Q: How does a small protein grip an exposed strand, where backbone groups need hydrogen-bond partners and nonpolar side chains lie among charged ones? That is the problem at this site on acylphosphatase from Aminomonas paucivorans.

The target sequence is: MDRKRPEPQLLCRRFLVEGRVQGVGFRRAGAEMARGLGLDGWIRNRGDRVEVLVQGAPEAVGAFARWLAQGPPWARVGCVKTWEEHPVPSGFCILPSVEEEDG

The starting minibinder, 91 residues long, is: GQSVRVNLTPDGDRVRLTIDVSDDERGRAIVWIPLAELNSRAARRAALRRGRRALFELLREFGLDSERWRRRGELIMDDAALTLEEIAARQ

This is the structural model for those sequences.
């Protein structure tokens, strides 16, 4: 039995998702997807976009990113912007909506 | 180092416009244009506007907002527009 593996390399990435992405169940579906993949982070509305941060194994982050290309059934994802972020605490939650900053 | 690349590739029933900004903080943006919308000049222009917005937002976020980088970004988006027209013409 392998009691100790090398520490997995965790990725932490933020995404901003544009398109028909609000009012279509995106945050709930995203949280369900992230939790099913074992990812930490959060999801929220930011202005007219969906903002999400996920942290976990590279394969799980990749699978989440691929899911974002489609979103839930009624979503129409037009654009996704993503970049690396610093690590966050474990757990996944839906955060309150925020406004776009200054433009 | 620092780089900016834009690629257009098929992606099922869509074309994917991918923008990569290589920096200490690796950034990416992806814009999808449905094949069903490629014949529309308005749809192509809208997709290019989204791509241009995303490109310059990434450049700003990574501190690459000099005139040199702005000019390079403009040239890259001009080239992407020509490529998108070529793809549309083949549909």
């Amino acid at each position: 039995m392998d009691r100790k593996r090398p520490e997995p390399q965790l990725l932490c990435r933020r995404f901003l998702v544009e398109g028909r992405v609000q009012g279509v169940g995106f945050r709930r579906a995203g949280a369900e997807m992230a939790r099913g993949l074992g990812l930490d982070g959060w999801i929220r509305n930011r202005g007219d976009r969906v903002e999400v941060l996920v942290q976990g194994a590279p394969e799980a982050v990749g699978a989440f990113a691929r899911w974002l290309a489609q979103g839930p059934p009624w979503a129409r994802v037009g654009c996704v912007k993503t970049w690396e972020e610093h690590p966050v605490p474990s757990g996944f939650c839906i955060l309150p909506s925020v406004e776009e900053e200054d433009g | 180092g620092q780089s900016v690349r834009v690629n257009l590739t098929p992606d099922g029933d869509r074309v994917r416009l991918t923008i990569d900004v290589s920096d200490d903080e690796r950034g990416r943006a992806i814009v999808w244009i449905p094949l069903a919308e490629l014949n529309s000049r308005a749809a192509r222009r809208a997709a290019l506007r989204r791509g241009r917005r995303a490109l310059f937002e990434l450049l700003r976020e990574f501190g690459l907002d000099s005139e040199r980088w702005r000019r390079r970004g403009e040239l890259i988006m001009d080239d992407a527009a020509l490529t998108l027209e070529e793809i549309a013409a083949r549909q």

A: The starting design lays its third strand along the target's, pairing backbone with backbone, while its first helix meets nearby side chains. All structures and binding effects here are computed, and none has been checked by experiment. Each round is compared with the parent sequence, meaning the best design so far, and residues are the binder's unless marked as the target's.

Q: What comes of I to L at position 30 with V to L at position 31, both in the third strand?

A: Predicted binding is far weaker. In the parent sequence, I30 pairs its backbone with target V80 and V31 rests against target C79, but the variant has no reliable placement. Both edits remove beta-branched side chains, which favor strands, so the pairing may suffer.

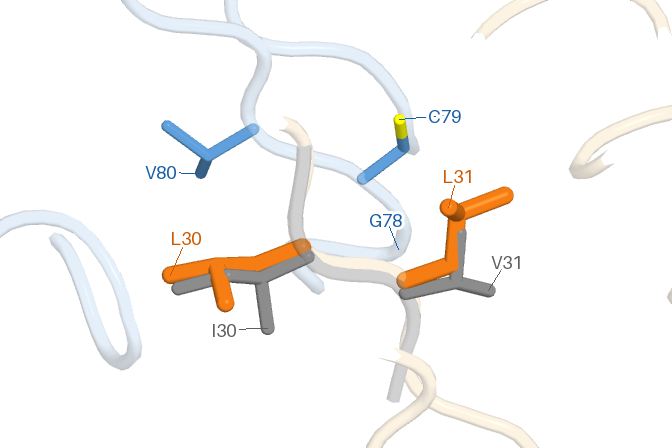
I to L at position 30 and V to L at position 31 near target G78, C79 and V80, with old side chains gray, new ones orange and target residues blue. In every panel, a dashed line is a polar contact in that particular model; the text follows the consensus of the predictions, so the two can differ.

Q: And W to R at position 32, on the same strand?

A: That is predicted to be very harmful. W32 lies against target A69, V77, C79 and V80 and pairs its backbone with target G78. With arginine, no convincing complex emerges, probably because a charged group suits this nonpolar patch poorly.

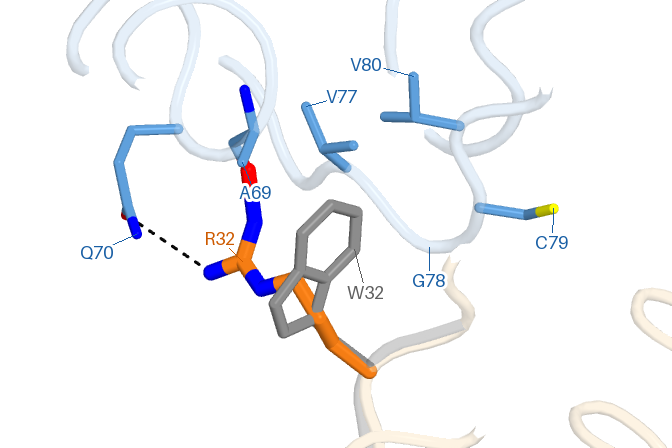
W to R at position 32, beside target A69, V77, G78, C79 and V80.

Q: What about R to Q at position 14, in the second strand, with A to I at position 54, in the first helix?

A: The pair weakens predicted binding. R14 donates a hydrogen bond to the backbone of target A69, whereas the shorter glutamine finds no lasting partner. I54 presses on target K81, which alanine only grazes, but L58 loses its own contact with that lysine. Either edit could be responsible.

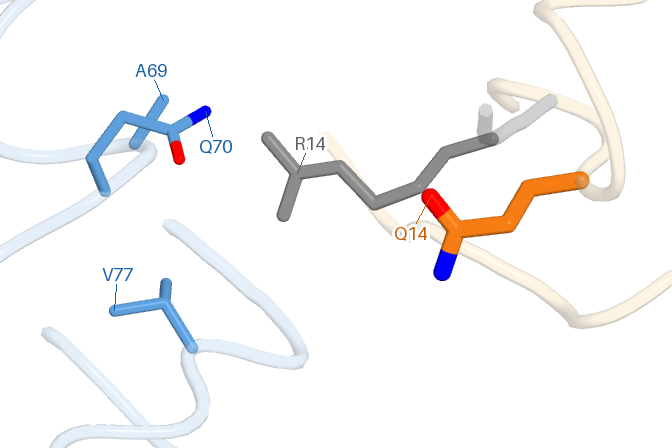
R to Q at position 14, near target A69, Q70 and V77.

Q: How does R to E at position 28, in the third strand, fare?

A: It is predicted to be harmful. Backbone pairing with target T82 survives, but glutamate does not lie against that threonine as arginine does, and R14 loses its bond to target A69. Arginine's long hydrocarbon stem may supply useful packing.

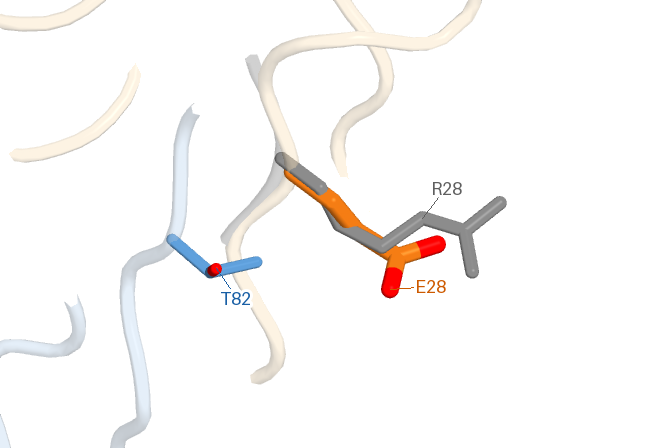
R to E at position 28, opposite target T82.

Q: Suppose the edits are R to Q at position 26, in the loop before that strand, and A to Y at position 29, within it?

A: Predicted binding is weaker. R26 forms a salt bridge with target E84, while neutral Q26 meets it backbone to backbone. Y29 extends alanine's contact with target K81 to target C79, but L58 comes away from the lysine. The added packing apparently does not make up for the losses.

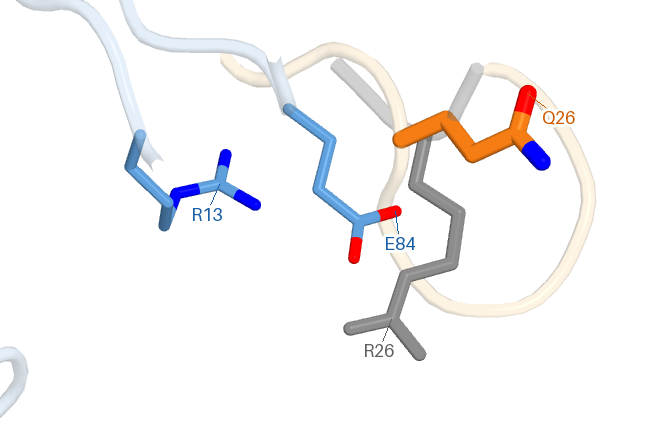
R to Q at position 26, with target R13 and E84.

Q: What follows from R to H at position 28 plus A to F at position 29?

A: Together they are predicted to be very harmful. R28 and A29 sit against target T82 and K81 respectively, and with the new residues the binder's position becomes uncertain. Neighboring rings might crowd the paired strands.

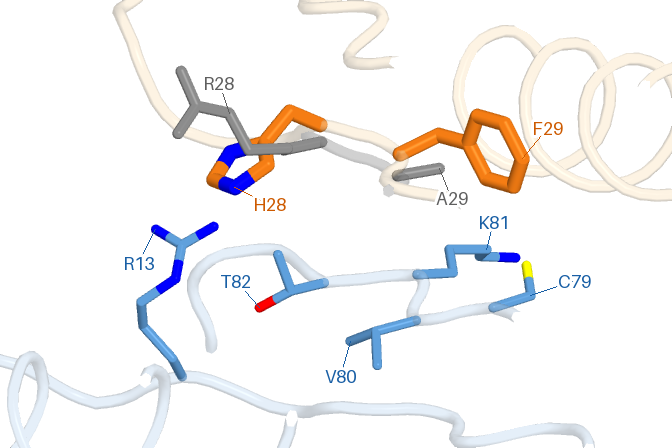
R to H at position 28 and A to F at position 29, near target C79, K81 and T82.

Q: And R to L at position 14 with E to I at position 61, in the first helix?

A: This round is predicted to be harmless but no improvement, so the parent sequence stays. Leucine gives up the hydrogen bond to target A69. Meanwhile I61 settles against target W83, which glutamate only skims, and W32 gains contact with target G78. The new packing may offset the lost bond.

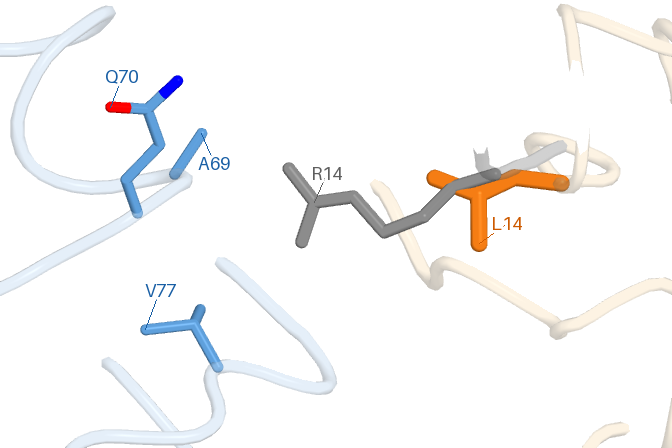
R to L at position 14, near target A69, Q70 and V77.

Q: What do A to V at position 29 and W to F at position 32 do?

A: Predicted binding is stronger, and both edits enter the parent sequence. F32 keeps the backbone pairing with target G78 and covers target A69, V77 and G78, giving up tryptophan's packing with target C79 and V80. V29 touches target K81 more lightly than alanine does, and V31 eases off target C79. Valine's strand preference or the smaller ring's fit could explain the gain, but neither edit is isolated.

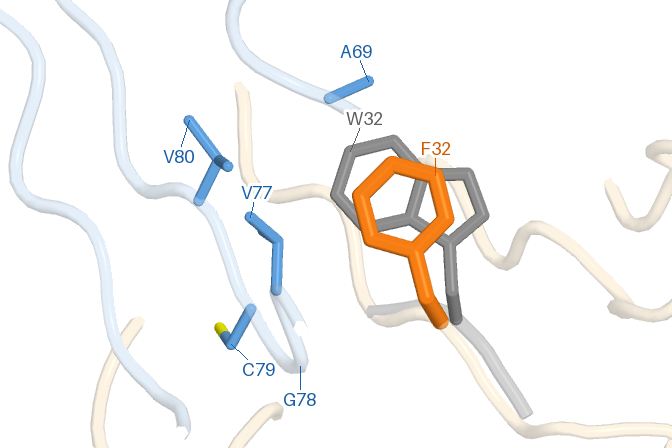
W to F at position 32, among target A69, V77, G78, C79 and V80.

Q: From there, what about I to A at position 30 with F to R at position 32?

A: Predicted binding becomes far weaker. I30 and F32 pair with target V80 and G78 in the parent sequence, but the variant cannot be placed with confidence. As before, arginine probably suits the nonpolar patch badly, though alanine may add to the damage.

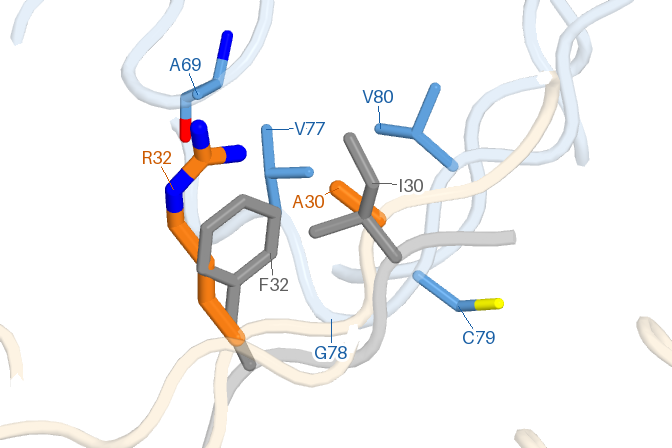
F to R at position 32 and I to A at position 30, with the variant laid onto the earlier design's pose near target A69, V77 and V80.

Q: How about R to M at position 14 and A to W at position 54?

A: The combination is predicted to be very harmful. R14 bonds to target A69 and A54 now nestles against target K81, while the variant has no dependable arrangement. Since leucine at position 14 is tolerated in another pairing, crowding by tryptophan seems the likelier cause.

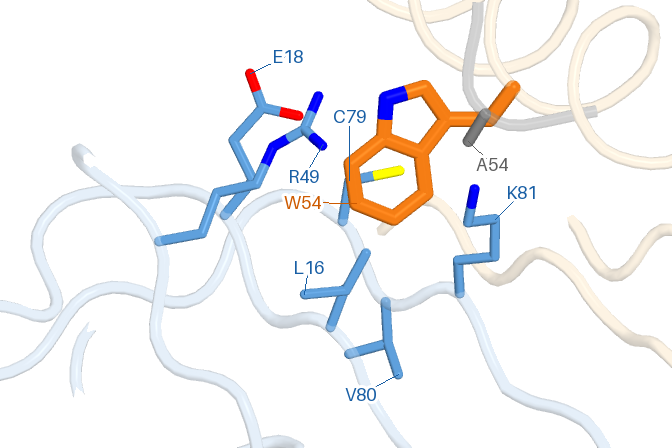
A to W at position 54, near target E18, R49, C79 and K81.

Q: What happens with R to K at position 28 and I to A at position 30?

A: Binding is predicted to weaken. The backbone bonds to target T82 and V80 persist, but lysine lacks arginine's packing against the threonine. Positive charge alone may be insufficient there, or alanine may support the strand less well.

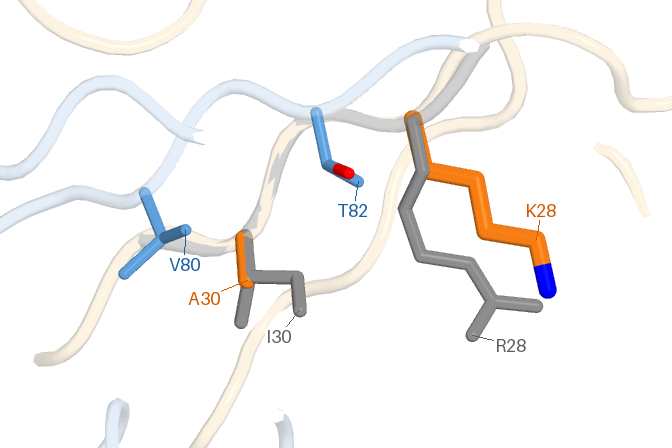
R to K at position 28 and I to A at position 30, opposite target T82 and V80.

Q: And F to M at position 32 with L to F at position 58, in the first helix?

A: Predicted binding is about unchanged, and neither edit is kept. M32 holds on to target G78 but not target A69 or V77, while F58 meets target K81 and W83 as leucine does. R26, R53 and E57 lose salt bridges to target E84, E18 and R49 respectively. Possibly in compensation, E61 pairs with target R49 and V29 leans on target K81.

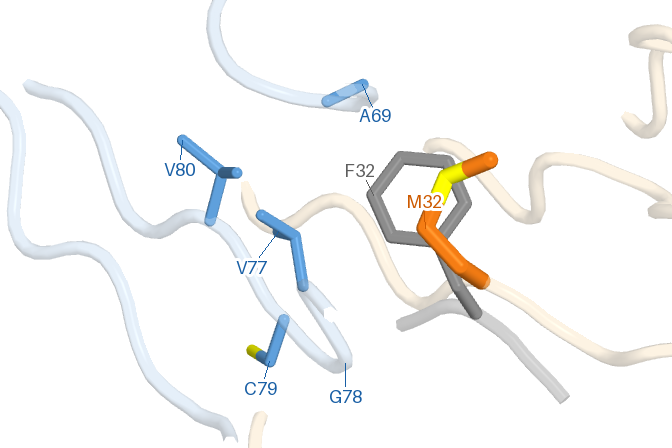
F to M at position 32, beside target A69, V77 and G78.

Q: What is the effect of R to K at position 26 with V to A at position 31?

A: It is predicted to be very harmful. R26 engages target E84 through backbone pairing, packing and a salt bridge, and its backbone also bonds to target R13. V31 only brushes target G78 and C79. The variant yields no trustworthy complex, perhaps because lysine cannot match arginine's geometry or alanine loosens the strand.

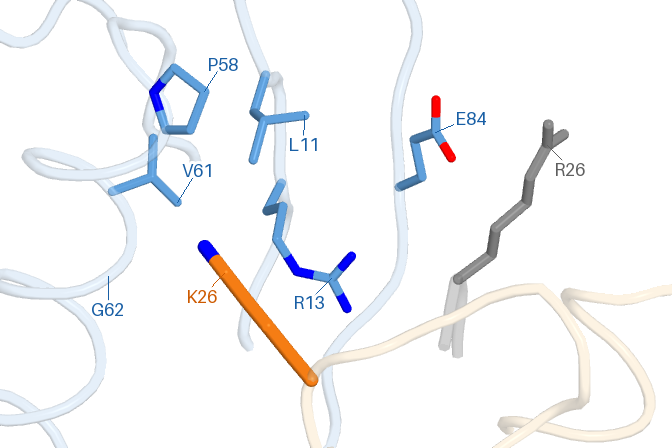
R to K at position 26, with the variant laid onto the earlier design's pose near target R13 and E84.

Q: What of V to L at position 29 and R to S at position 50, in the first helix?

A: Much weaker binding is predicted, with no clear placement of the binder. V29 only grazes target C79, V80 and K81, and R50 is just as lightly engaged with target E18, G78 and C79. These contacts do not explain so large a loss.

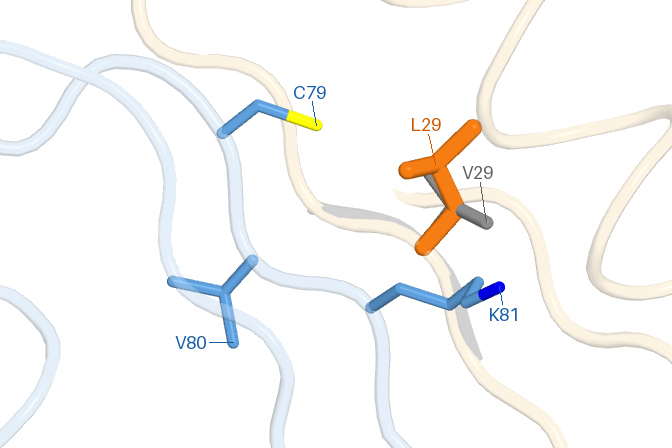
V to L at position 29, near target C79, V80 and K81.

Q: How do E to D at position 57 and L to S at position 58 fare in that helix?

A: They are predicted to be harmful. E57 forms salt bridges with target R49 and K81, and L58 rests on target K81 and W83. Neither replacement keeps a stable contact, presumably because both are shorter. R53 also loses its bridge to target E18, although V29 gains packing with target K81.

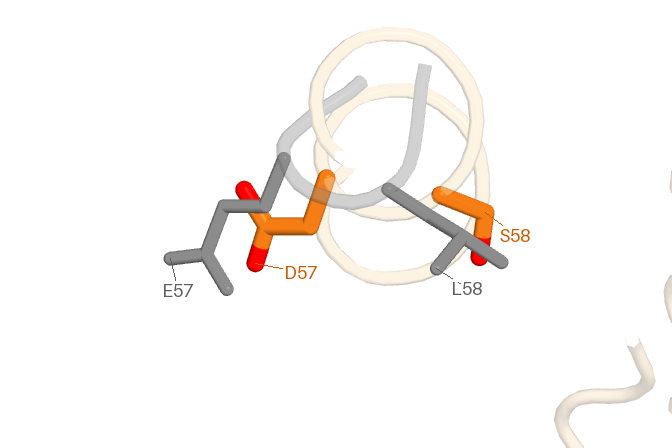
E to D at position 57 and L to S at position 58, with the old binder laid onto the new pose and no target residue close enough to draw.

Q: And E to Y at position 57 alone?

A: Predicted binding is far weaker. Tyrosine still lies against target K81 but cannot form the salt bridges to target R49 and K81. Elsewhere, R26 loses its bond to target R13 and its bridge to target E84, and R53 its bridge to target E18. This suggests that the target's basic pair favors a negative partner.

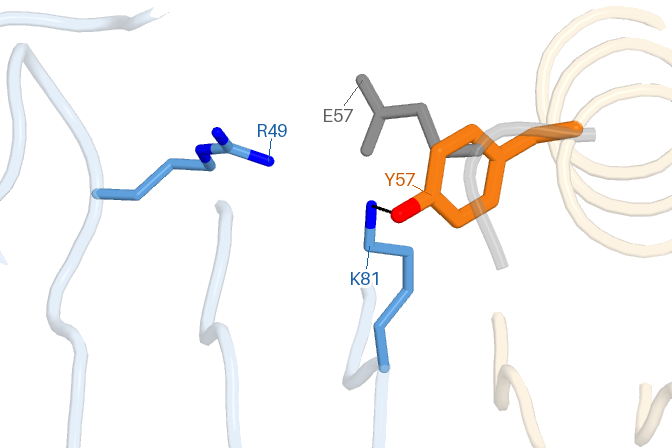
E to Y at position 57, facing target R49 and K81.

Q: What does G to L at position 27, in the third strand, do?

A: It is predicted to be helpful and joins the parent sequence. Glycine hardly reaches target T82 and W83, whereas leucine lies against that tryptophan. The nonpolar contact, perhaps with a stiffer backbone, appears to outweigh losing the R26 bond to target R13 and the bridges from R26 and R53 to target E84 and E18.

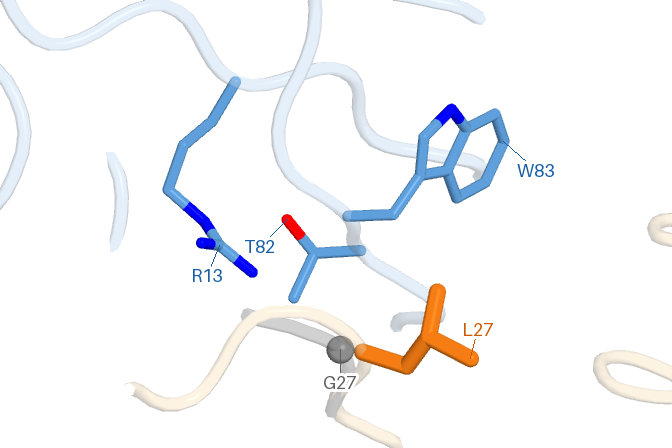
G to L at position 27, near target R13, T82 and W83.

Q: What about R to D at position 14?

A: This edit weakens predicted binding. R14 now bonds to the backbones of target A69 and V77, and aspartate, short and negative, cannot donate such bonds. P10, F32 and A54 gain packing with target R66, V80 and K81 respectively, and D24 moves away from the like charge of target E84, but these apparently fall short of compensating.

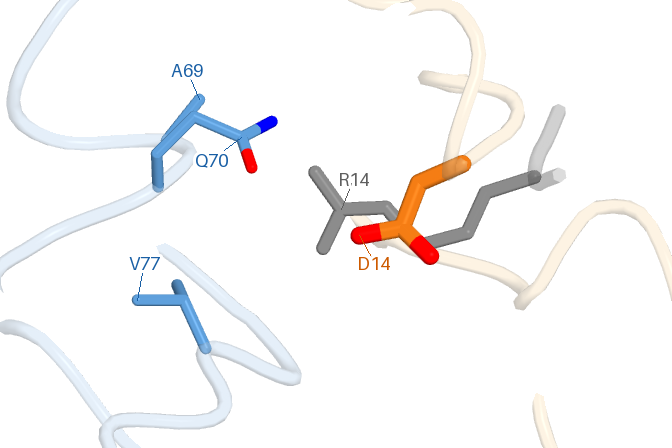
R to D at position 14, near target A69, Q70 and V77.

Q: And E to P at position 67 with R to E at position 68, in the second helix?

A: Predicted binding is stronger, and both edits are carried forward. Neither position has a lasting target contact before or after. Elsewhere, A54 gains packing with target K81, E57 regains its bridge to target R49 and D24 leaves the vicinity of target E84, while L27 and L58 lose packing with target W83 and K81 respectively. The effect is presumably indirect, perhaps through a shift of the helices.

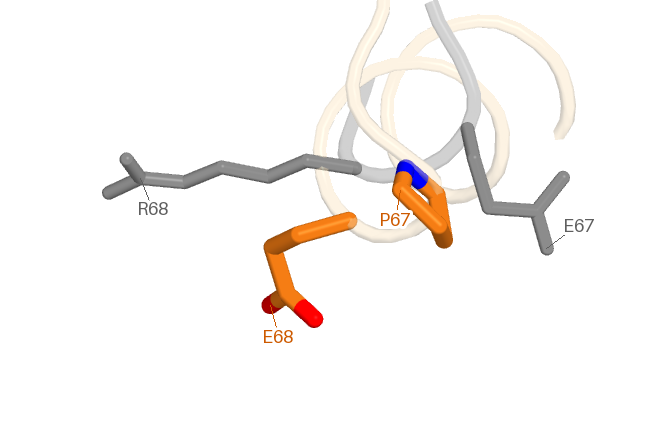
E to P at position 67 and R to E at position 68, with no target residue close enough to draw.

Q: Which design is best overall?

A: It is the one carrying L27, V29, F32, P67 and E68. Its predicted binding is far stronger than the starting design's, and its interface is modeled with confidence.

Its sequence is: GQSVRVNLTPDGDRVRLTIDVSDDERLRVIVFIPLAELNSRAARRAALRRGRRALFELLREFGLDSPEWRRRGELIMDDAALTLEEIAARQ

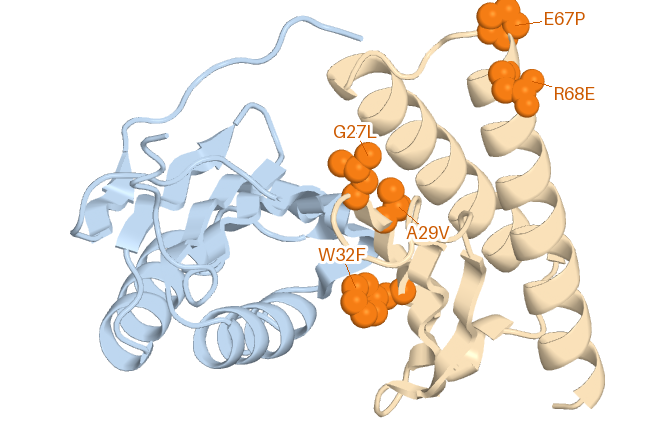
The whole final complex, with the target pale blue, the binder pale orange and side chains that differ from the start as orange spheres.

Q: So what does this target want from a binder?

A: The predictions favor backbone pairing from positions 26, 28, 30 and 32 to target E84, T82, V80 and G78. Along that stretch they favor arginine at 26 and 28, leucine over glycine at 27, and a nonpolar side chain such as phenylalanine at 32, facing target A69 and V77. Beta-branched residues at 29 to 31 also look suitable, though that evidence comes only from paired edits.

Around the strand, they favor glutamate at 57 for target R49 and K81, probably a small residue at 54, and nonpolar side chains at 58 and 62 against target W83. Arginine at 14 reaches the target's backbone, although leucine is tolerated there alongside I61. Away from the interface, P67 and E68 are favored as a pair.

The predictions argue against arginine at 32, acidic residues at 14 or 28 and tyrosine at 57, and less certainly against bulky side chains at 29 or 54 and shorter ones at 57 and 58.